# Nanobody changes against a Mesorhizobium DUF6894 family protein

The starting design is a nanobody that sits against its target, a DUF6894 family protein from Mesorhizobium, using all three CDR loops and part of its framework.

Starting nanobody: QVQLVESGGGLVQAGGSLRLSCAASGFTISTWISHWYRQAPGKEREWVAAIIGAGGDTHYADSVKGRFTISRDNAKNTVYLQMNSLKPEDTAVYYCNVYRLGASYGRLNYWGQGTQVTVSS

Target: MPRFFFDLADDGEIHPDTEGVDLPTLESVENEATRALLEIVKDQKSHGFREVAFRVRDQASQLFVVKVTFELSREVRDG

Backbone model:
Amino acid sequence: MPRFFFDLADDGEIHPDTEGVDLPTLESVENEATRALLEIVKDQKSHGFREVAFRVRDQASQLFVVKVTFELSREVRDG
Amino acid sequence: QVQLVESGGGLVQAGGSLRLSCAASGFTISTWISHWYRQAPGKEREWVAAIIGAGGDTHYADSVKGRFTISRDNAKNTVYLQMNSLKPEDTAVYYCNVYRLGASYGRLNYWGQGTQVTVSS
């Protein structure tokens, strides 16, 4: 079974995945990356801009990137 | 505390059946990636089966397709491996593994201690 690695880019900080996980299909890899990425954004919401991505690779090559961009803009008048 | 406990292993004659259980405590496995692996003495660990996601998609190694069935009972927080038409080559310690890619870089990756399956000819 192929092993996949989920390198995280969180607001410019890169966190390589050195362990990986065995998954049977690219669809399962996409689903796990997407689920985890949305969970990360949900847990640390802010008033600004945040970009979080998983750069997914196997042992040989980079396969795809899943990215979430969150932006919160507030209208401030007296300030 | 987090635990995975495998059970249901034992000695069985070739052609027989066993059902392995992997009971989780301390967390809920319903949407996690769950695997069964096995390791025979002197061999590398071998992947056997997976059940993935809330929909419970199942996948099998070619060596066990049609003979083994992985399933999950979310109410009992337990993953099963039904093993039919057992062969001496299936003799190994069977390990349950559950995985969830977590926030920040914390992966949640739990292993049971294993249950021995011995298939005699």
């Amino acid at each position: 079974m192929p092993r996949f690695f989920f390198d995280l880019a969180d607001d410019g900080e890169i966190h390589p995945d050195t362990e990986g996980v065995d998954l049977p299909t690219l669809e399962s890899v996409e689903n796990e990356a997407t689920r985890a990425l949305l969970e990360i954004v949900k847990d640390q919401k802010s008033h600004g801009f945040r970009e979080v991505a998983f750069r997914v690779r196997d042992q040989a090559s980079q396969l795809f990137v899943v990215k979430v961009t969150f932006e919160l803009s507030r209208e401030v008048r007296d300030g | 505390q987090v635990q995975l406990v495998e059970s249901g292993g034992g000695l069985v004659q070739a052609g027989g059946s066993l059902r392995l259980s992997c009971a989780a405590s301390g967390f809920t496995i319903s949407t996690w990636i769950s695997h069964w692996y096995r390791q025979a003495p002197g061999k590398e660990r071998e992947w056997v089966a997976a059940i993935i996601g809330a929909g419970g998609d199942t996948h099998y190694a070619d060596s066990v397709k049609g003979r083994f069935t992985i399933s999950r009972d979310n109410a009992k927080n337990t993953v099963y491996l039904q093993m039919n038409s057992l062969k001496p080559e299936d003799t190994a310690v069977y390990y349950c593994n559950v995985y969830r890619l977590g926030a920040s870089y914390g992966r949640l990756n739990y292993w049971g201690q294993g249950t021995q399956v011995t298939v005699s000819s």

CDR3 reaches from the target's strands to its helical residues Glu32, Arg35, Ala36 and Glu39, while the other loops and the framework gather around target Asp22 to Pro24. Numbering is sequential along each chain, and residues belong to the nanobody unless marked as the target's. All structures and outcomes here are computed predictions, with none measured experimentally.

## Serine in place of Ala103, phenylalanine in place of Arg107

Ala103 has no stable contact, while Arg107 forms a salt bridge with target Asp17. The candidate scores level with the running best, the starting design. Ser103 grazes target Ile40 and Phe107 rests against target Asp17, suggesting that the bridge is dispensable here.

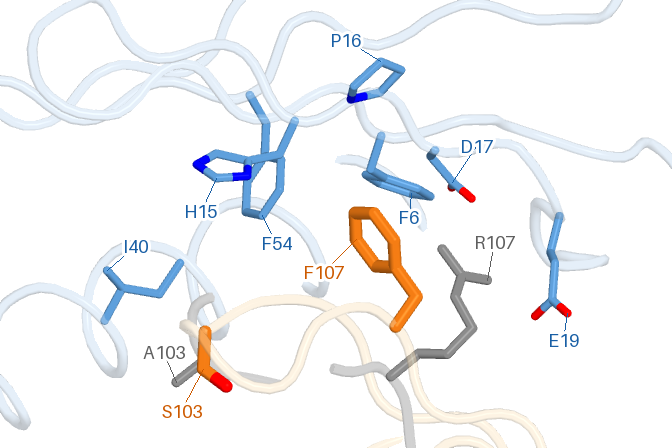
Ser103 and Phe107 near target Asp17 and Ile40, with old side chains gray, new ones orange and target residues blue. The close-ups each come from a single predicted structure, whose polar contacts are dashed; the discussion ignores those that don't recur across predictions.

## Leucine in place of Tyr105, lysine in place of Arg107

Tyr105 lies against target Leu8 and His15, and Arg107 pairs with target Asp17. The score hardly moves. Neither new residue holds a contact, so this stretch of CDR3 probably contributes little in the starting pose.

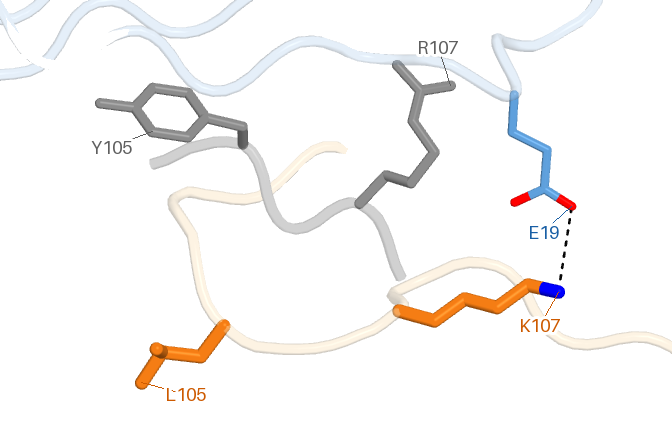
Leu105 and Lys107 with target Glu19, the old binder overlaid on the new pose.

## Phenylalanine in place of both Tyr99 and Tyr105

Tyr99 touches target Val21, and Tyr105 meets target Leu8 and His15. Removing both hydroxyls leaves the score about the same. Phe99 keeps its contact, while Phe105 moves to target Ile40 and Gln44, perhaps trading one modest patch for another.

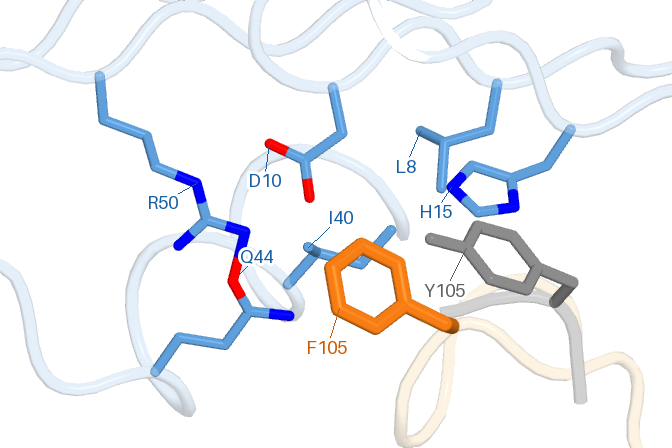
Phe105 with target Leu8, His15, Ile40 and Gln44.

## Glycine in place of Arg100, leucine in place of Tyr105

Arg100 bridges to target Glu39 but lies near the positive target Arg35; Tyr105 covers target Leu8 and His15. This candidate roughly ties the running best. Neither replacement makes a lasting contact, though Tyr99 gains target Gly20 and Arg107 bonds to the backbone of target Pro16. Attraction and repulsion at Arg100 may nearly cancel.

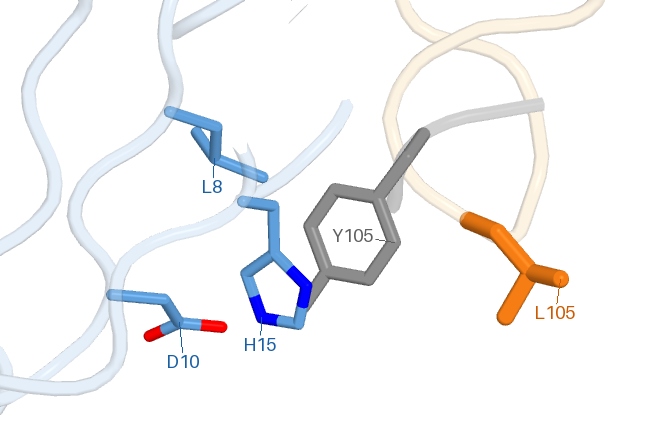
Leu105 with target Leu8, Asp10 and His15.

## Proline in place of Ala103, glutamine in place of Arg107

Ala103 lacks a regular partner, and Arg107 pairs with target Asp17. The result is essentially unchanged. Pro103 leans on target Glu39, and Gln107 hydrogen-bonds to target Asp17, plausibly standing in for the charge pair.

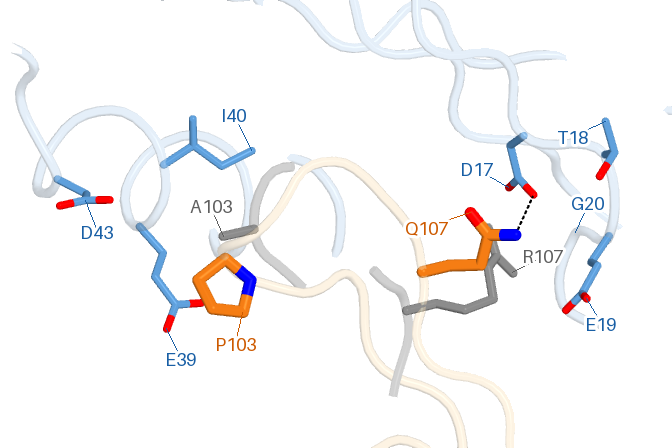
Pro103 and Gln107 with target Asp17 and Glu39.

## Isoleucine in place of Leu101, lysine in place of Arg107

Leu101 nestles among target Phe6, Glu32, Ala36 and Phe54, while Arg107 bridges to target Asp17. The pair scores alongside the running best. Ile101 retains the hydrophobic partners and Lys107 the salt bridge, as might be expected when both keep their chemical character.

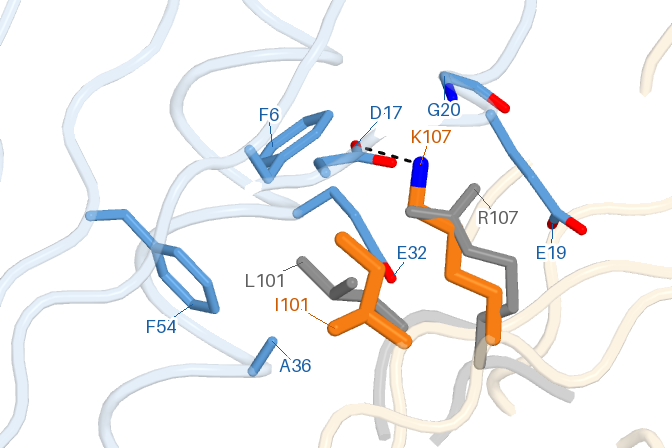
Ile101 and Lys107 with target Phe6, Asp17, Ala36 and Phe54.

## Proline in place of Ala103, glycine in place of Tyr105

Ala103 holds no contact, whereas Tyr105 rests on target Leu8 and His15. No clear difference in score emerges. Pro103 meets target Glu39, Gly105 only brushes target Leu8 and Ile40, and Asn109 loses its hydrogen bond to target Glu19. The ring at 105 appears unnecessary.

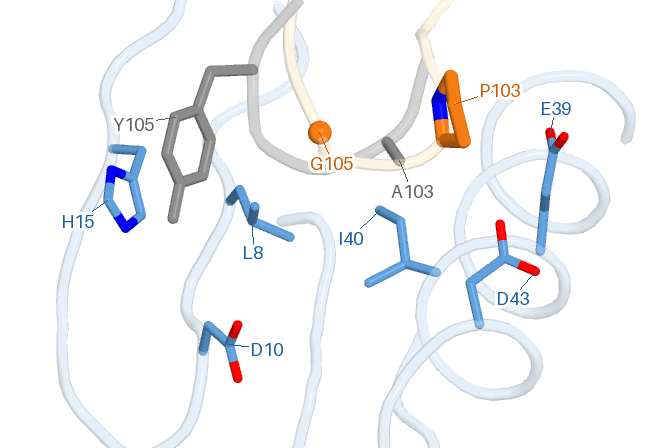
Pro103 and Gly105 with target Leu8, His15 and Glu39.

## Threonine in place of Arg100, serine in place of Arg107

These arginines form salt bridges with target Glu39 and Asp17, respectively. The candidate scores on a par with the running best. Thr100 has no persistent partner, and Ser107 still touches target Asp17. New contacts from Tyr99 and Asn109 to target Gly20 may offset the lost bridges.

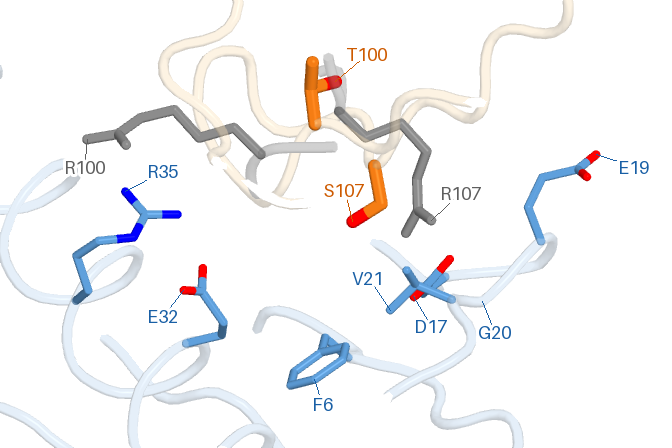
Thr100 and Ser107 with target Asp17, Gly20 and Arg35.

## Proline in place of Tyr105, lysine in place of Leu108

Tyr105 contacts target Leu8 and His15, and Leu108 has no settled contact. This candidate scores above the starting design and becomes the running best, carrying both changes forward.

The pose shifts: Lys108 forms a salt bridge with target Asp17, and Pro105 skims target Glu19. The backbones of Thr31 and Gly53 gain hydrogen bonds to target Arg35 and Glu32, respectively, while Arg100 and Arg107 lose their bridges. The new charge pair or a loop reshaped by proline could be responsible, but their effects cannot be separated.

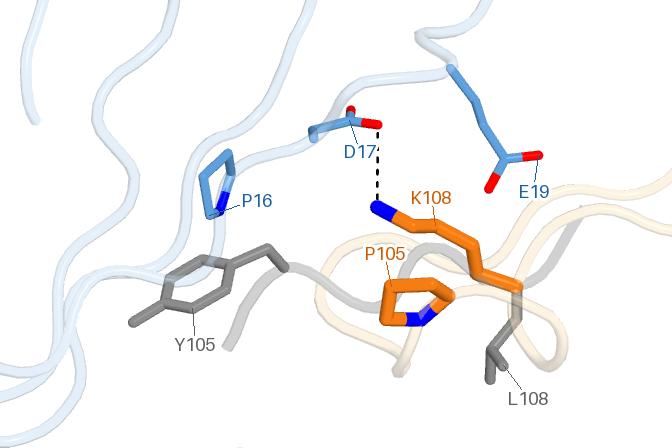
Pro105 and Lys108 with target Asp17 and Glu19, the old binder overlaid on the new pose.

## Tryptophan in place of Thr31, leucine in place of Tyr99

Thr31 bonds through its backbone to target Arg35. Tyr99 now lies along target Glu19 to Val21, hydrogen-bonding to target Asp17 and the backbone of target Gly20. The score falls below the running best.

Trp31 rests on target Arg35, Leu99 keeps only target Val21, and Gly53 loses its bond to target Glu32. Leucine cannot supply tyrosine's polar contacts, a likely cost, although the bulky tryptophan may also matter.

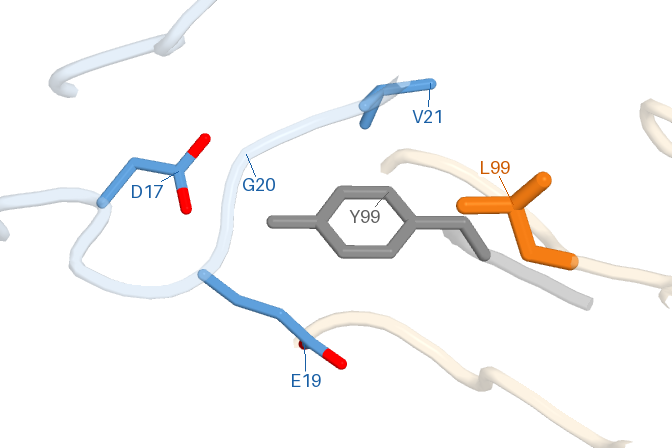
Leu99 with target Asp17, Glu19, Gly20 and Val21.

## Tyrosine in place of Gly53, lysine in place of Asn109

The Gly53 backbone hydrogen-bonds to target Glu32, and Asn109 to target Glu19. Together the changes score far below the running best. No reliable pose is predicted, so contacts cannot explain the drop. One possibility is that a large ring at 53 crowds the target helix.

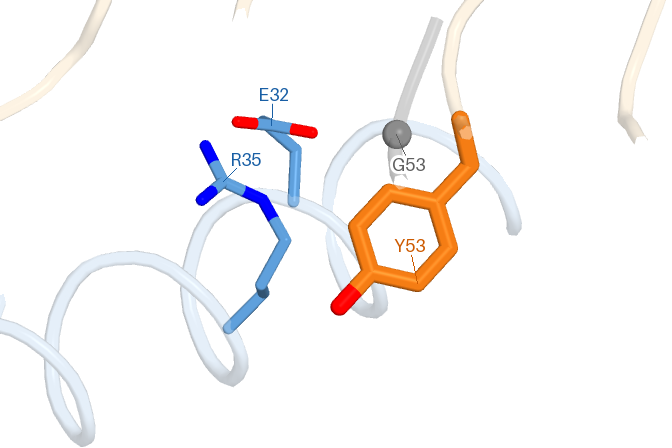
Tyrosine in place of Gly53, with target Glu32 and Arg35.

## Phenylalanine in place of Thr31, alanine in place of Leu101

Thr31 has its backbone bond to target Arg35, and Leu101 sits among target Phe6, Glu32, Ala36 and Phe54. The score stays close to the running best. Phe31 lies against target Arg35, Ala101 still reaches both target phenylalanines, and Tyr99 adds target Phe6. The added packing may compensate for the smaller side chain.

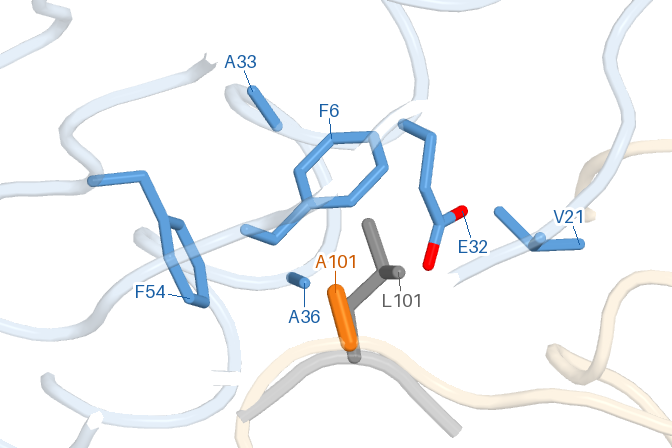
Ala101 with target Phe6, Glu32, Ala36 and Phe54.

## Aspartate in place of Ile52, glycine in place of Asn109

Ile52 presses against target Leu23, Pro24 and Glu32, while Asn109 bonds to target Glu19. This candidate lands far below the running best.

In a shifted pose, Asp52 scarcely reaches target Leu23 and Ser28, Gly109 disengages, and Tyr99 loses its hydrogen bonds. A carboxylate probably suits this hydrophobic patch poorly, especially beside a glutamate, but losing Asn109 could contribute too.

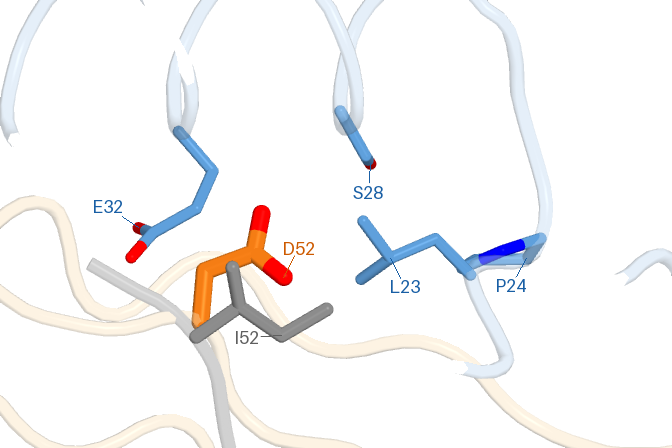
Asp52 with target Leu23, Pro24, Ser28 and Glu32.

## Glycine in place of Pro105, serine in place of Gly106

Both old residues make only glancing contact with target Glu19. The candidate scores far above the running best and replaces it, so both changes join Lys108.

Neither new residue holds on to the target. The pose shifts, and Arg100 regains its bridge to target Glu39 while lying against target Arg35 despite their like charges. Thr31, Ile33 and Ile52 give up some contacts. Direct contacts do not explain so large a gain; altered backbone flexibility may let CDR3 settle more favorably.

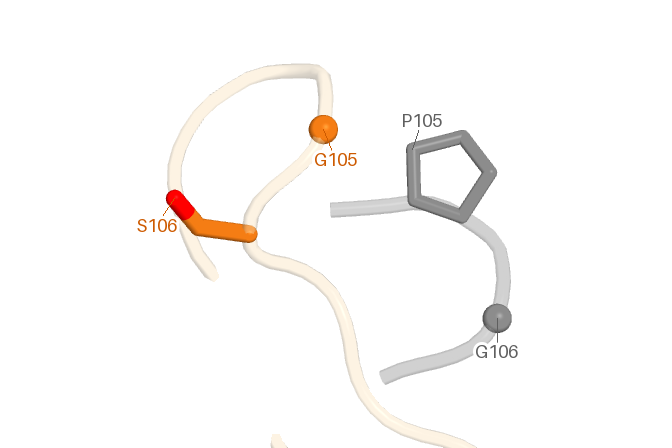
Gly105 and Ser106, with the old binder overlaid on the new pose and no target residue near enough to draw.

## Glycine in place of Ala54, glutamine in place of Arg107

Ala54 has no consistent contact. Arg107 now bridges to target Asp17 and bonds to the backbone of target Phe6. The score drops far below the running best.

Gly54 grazes target Arg35, Gln107 keeps both partners without the salt bridge, and Arg100 no longer rests on target Arg35. Glutamine at 107 is tolerated in the starting background, so either the charge matters more in this pose or glycine loosens CDR2 unhelpfully; neither explanation is established.

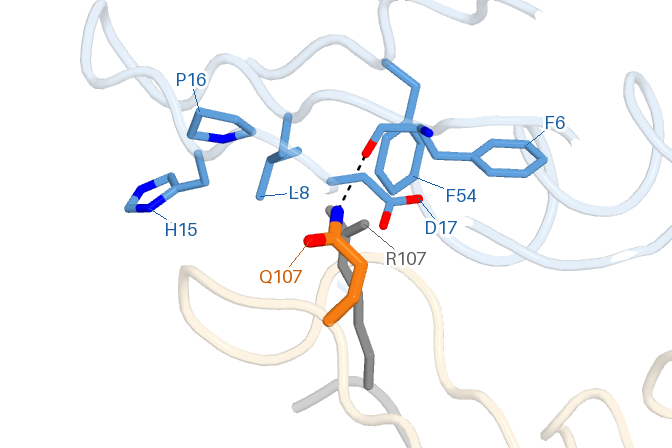
Gln107 with target Phe6, His15 and Asp17.

## Tyrosine in place of Trp47, aspartate in place of Ser104

Framework Trp47 touches target Met1, and Ser104 touches target His15. The pair scores far below the running best. Tyr47 retains its partner, while Asp104 leaves target His15 and just reaches target Gln44. An added negative charge may be unwelcome on this acidic face, though the smaller ring at 47 could share the cost.

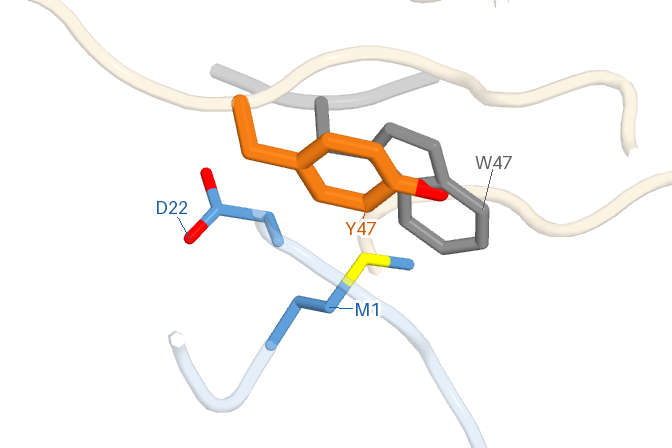
Tyr47 with target Met1 and Asp22.

## The best design and what the target favors

The best design has glycine in place of Tyr105, serine in place of Gly106 and lysine in place of Leu108. It scores far above the start, and its interface is predicted with moderate confidence.

Final nanobody: QVQLVESGGGLVQAGGSLRLSCAASGFTISTWISHWYRQAPGKEREWVAAIIGAGGDTHYADSVKGRFTISRDNAKNTVYLQMNSLKPEDTAVYYCNVYRLGASGSRKNYWGQGTQVTVSS

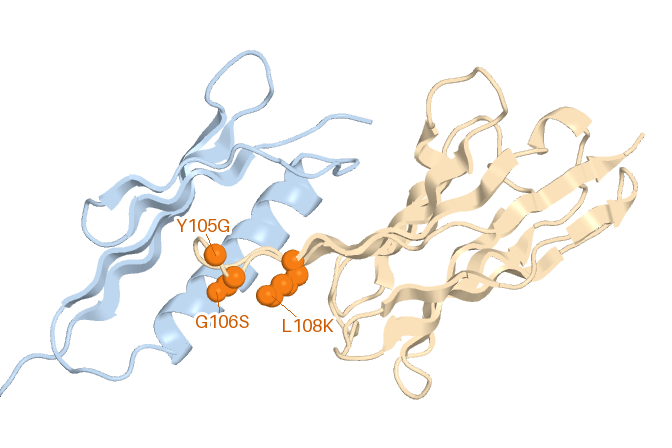
The final complex, with the target pale blue, the binder pale orange and changed side chains as orange spheres.

The predictions favor hydrophobic Ile33 and Ile52 over target Leu23 and Pro24, beside hydrogen bonds from His35 and Tyr37 to target Asp22. Trp47 covers target Met1, an aromatic residue at 99 meets target Val21, and an aliphatic residue at 101 faces target Phe6 and Phe54, with some latitude in size. Around them, Arg100, Arg107 and Asn109 give target Glu39, Asp17 and Glu19 positive or polar partners.

The favored residues at 105, 106 and 108 hold no steady contacts in the final pose, so they probably act through loop shape. The predictions argue against acids at 52 or 104, bulk at 53, leucine at 99, replacing Asn109, and combining Gly54 with a neutral 107, although each warning rests on paired changes.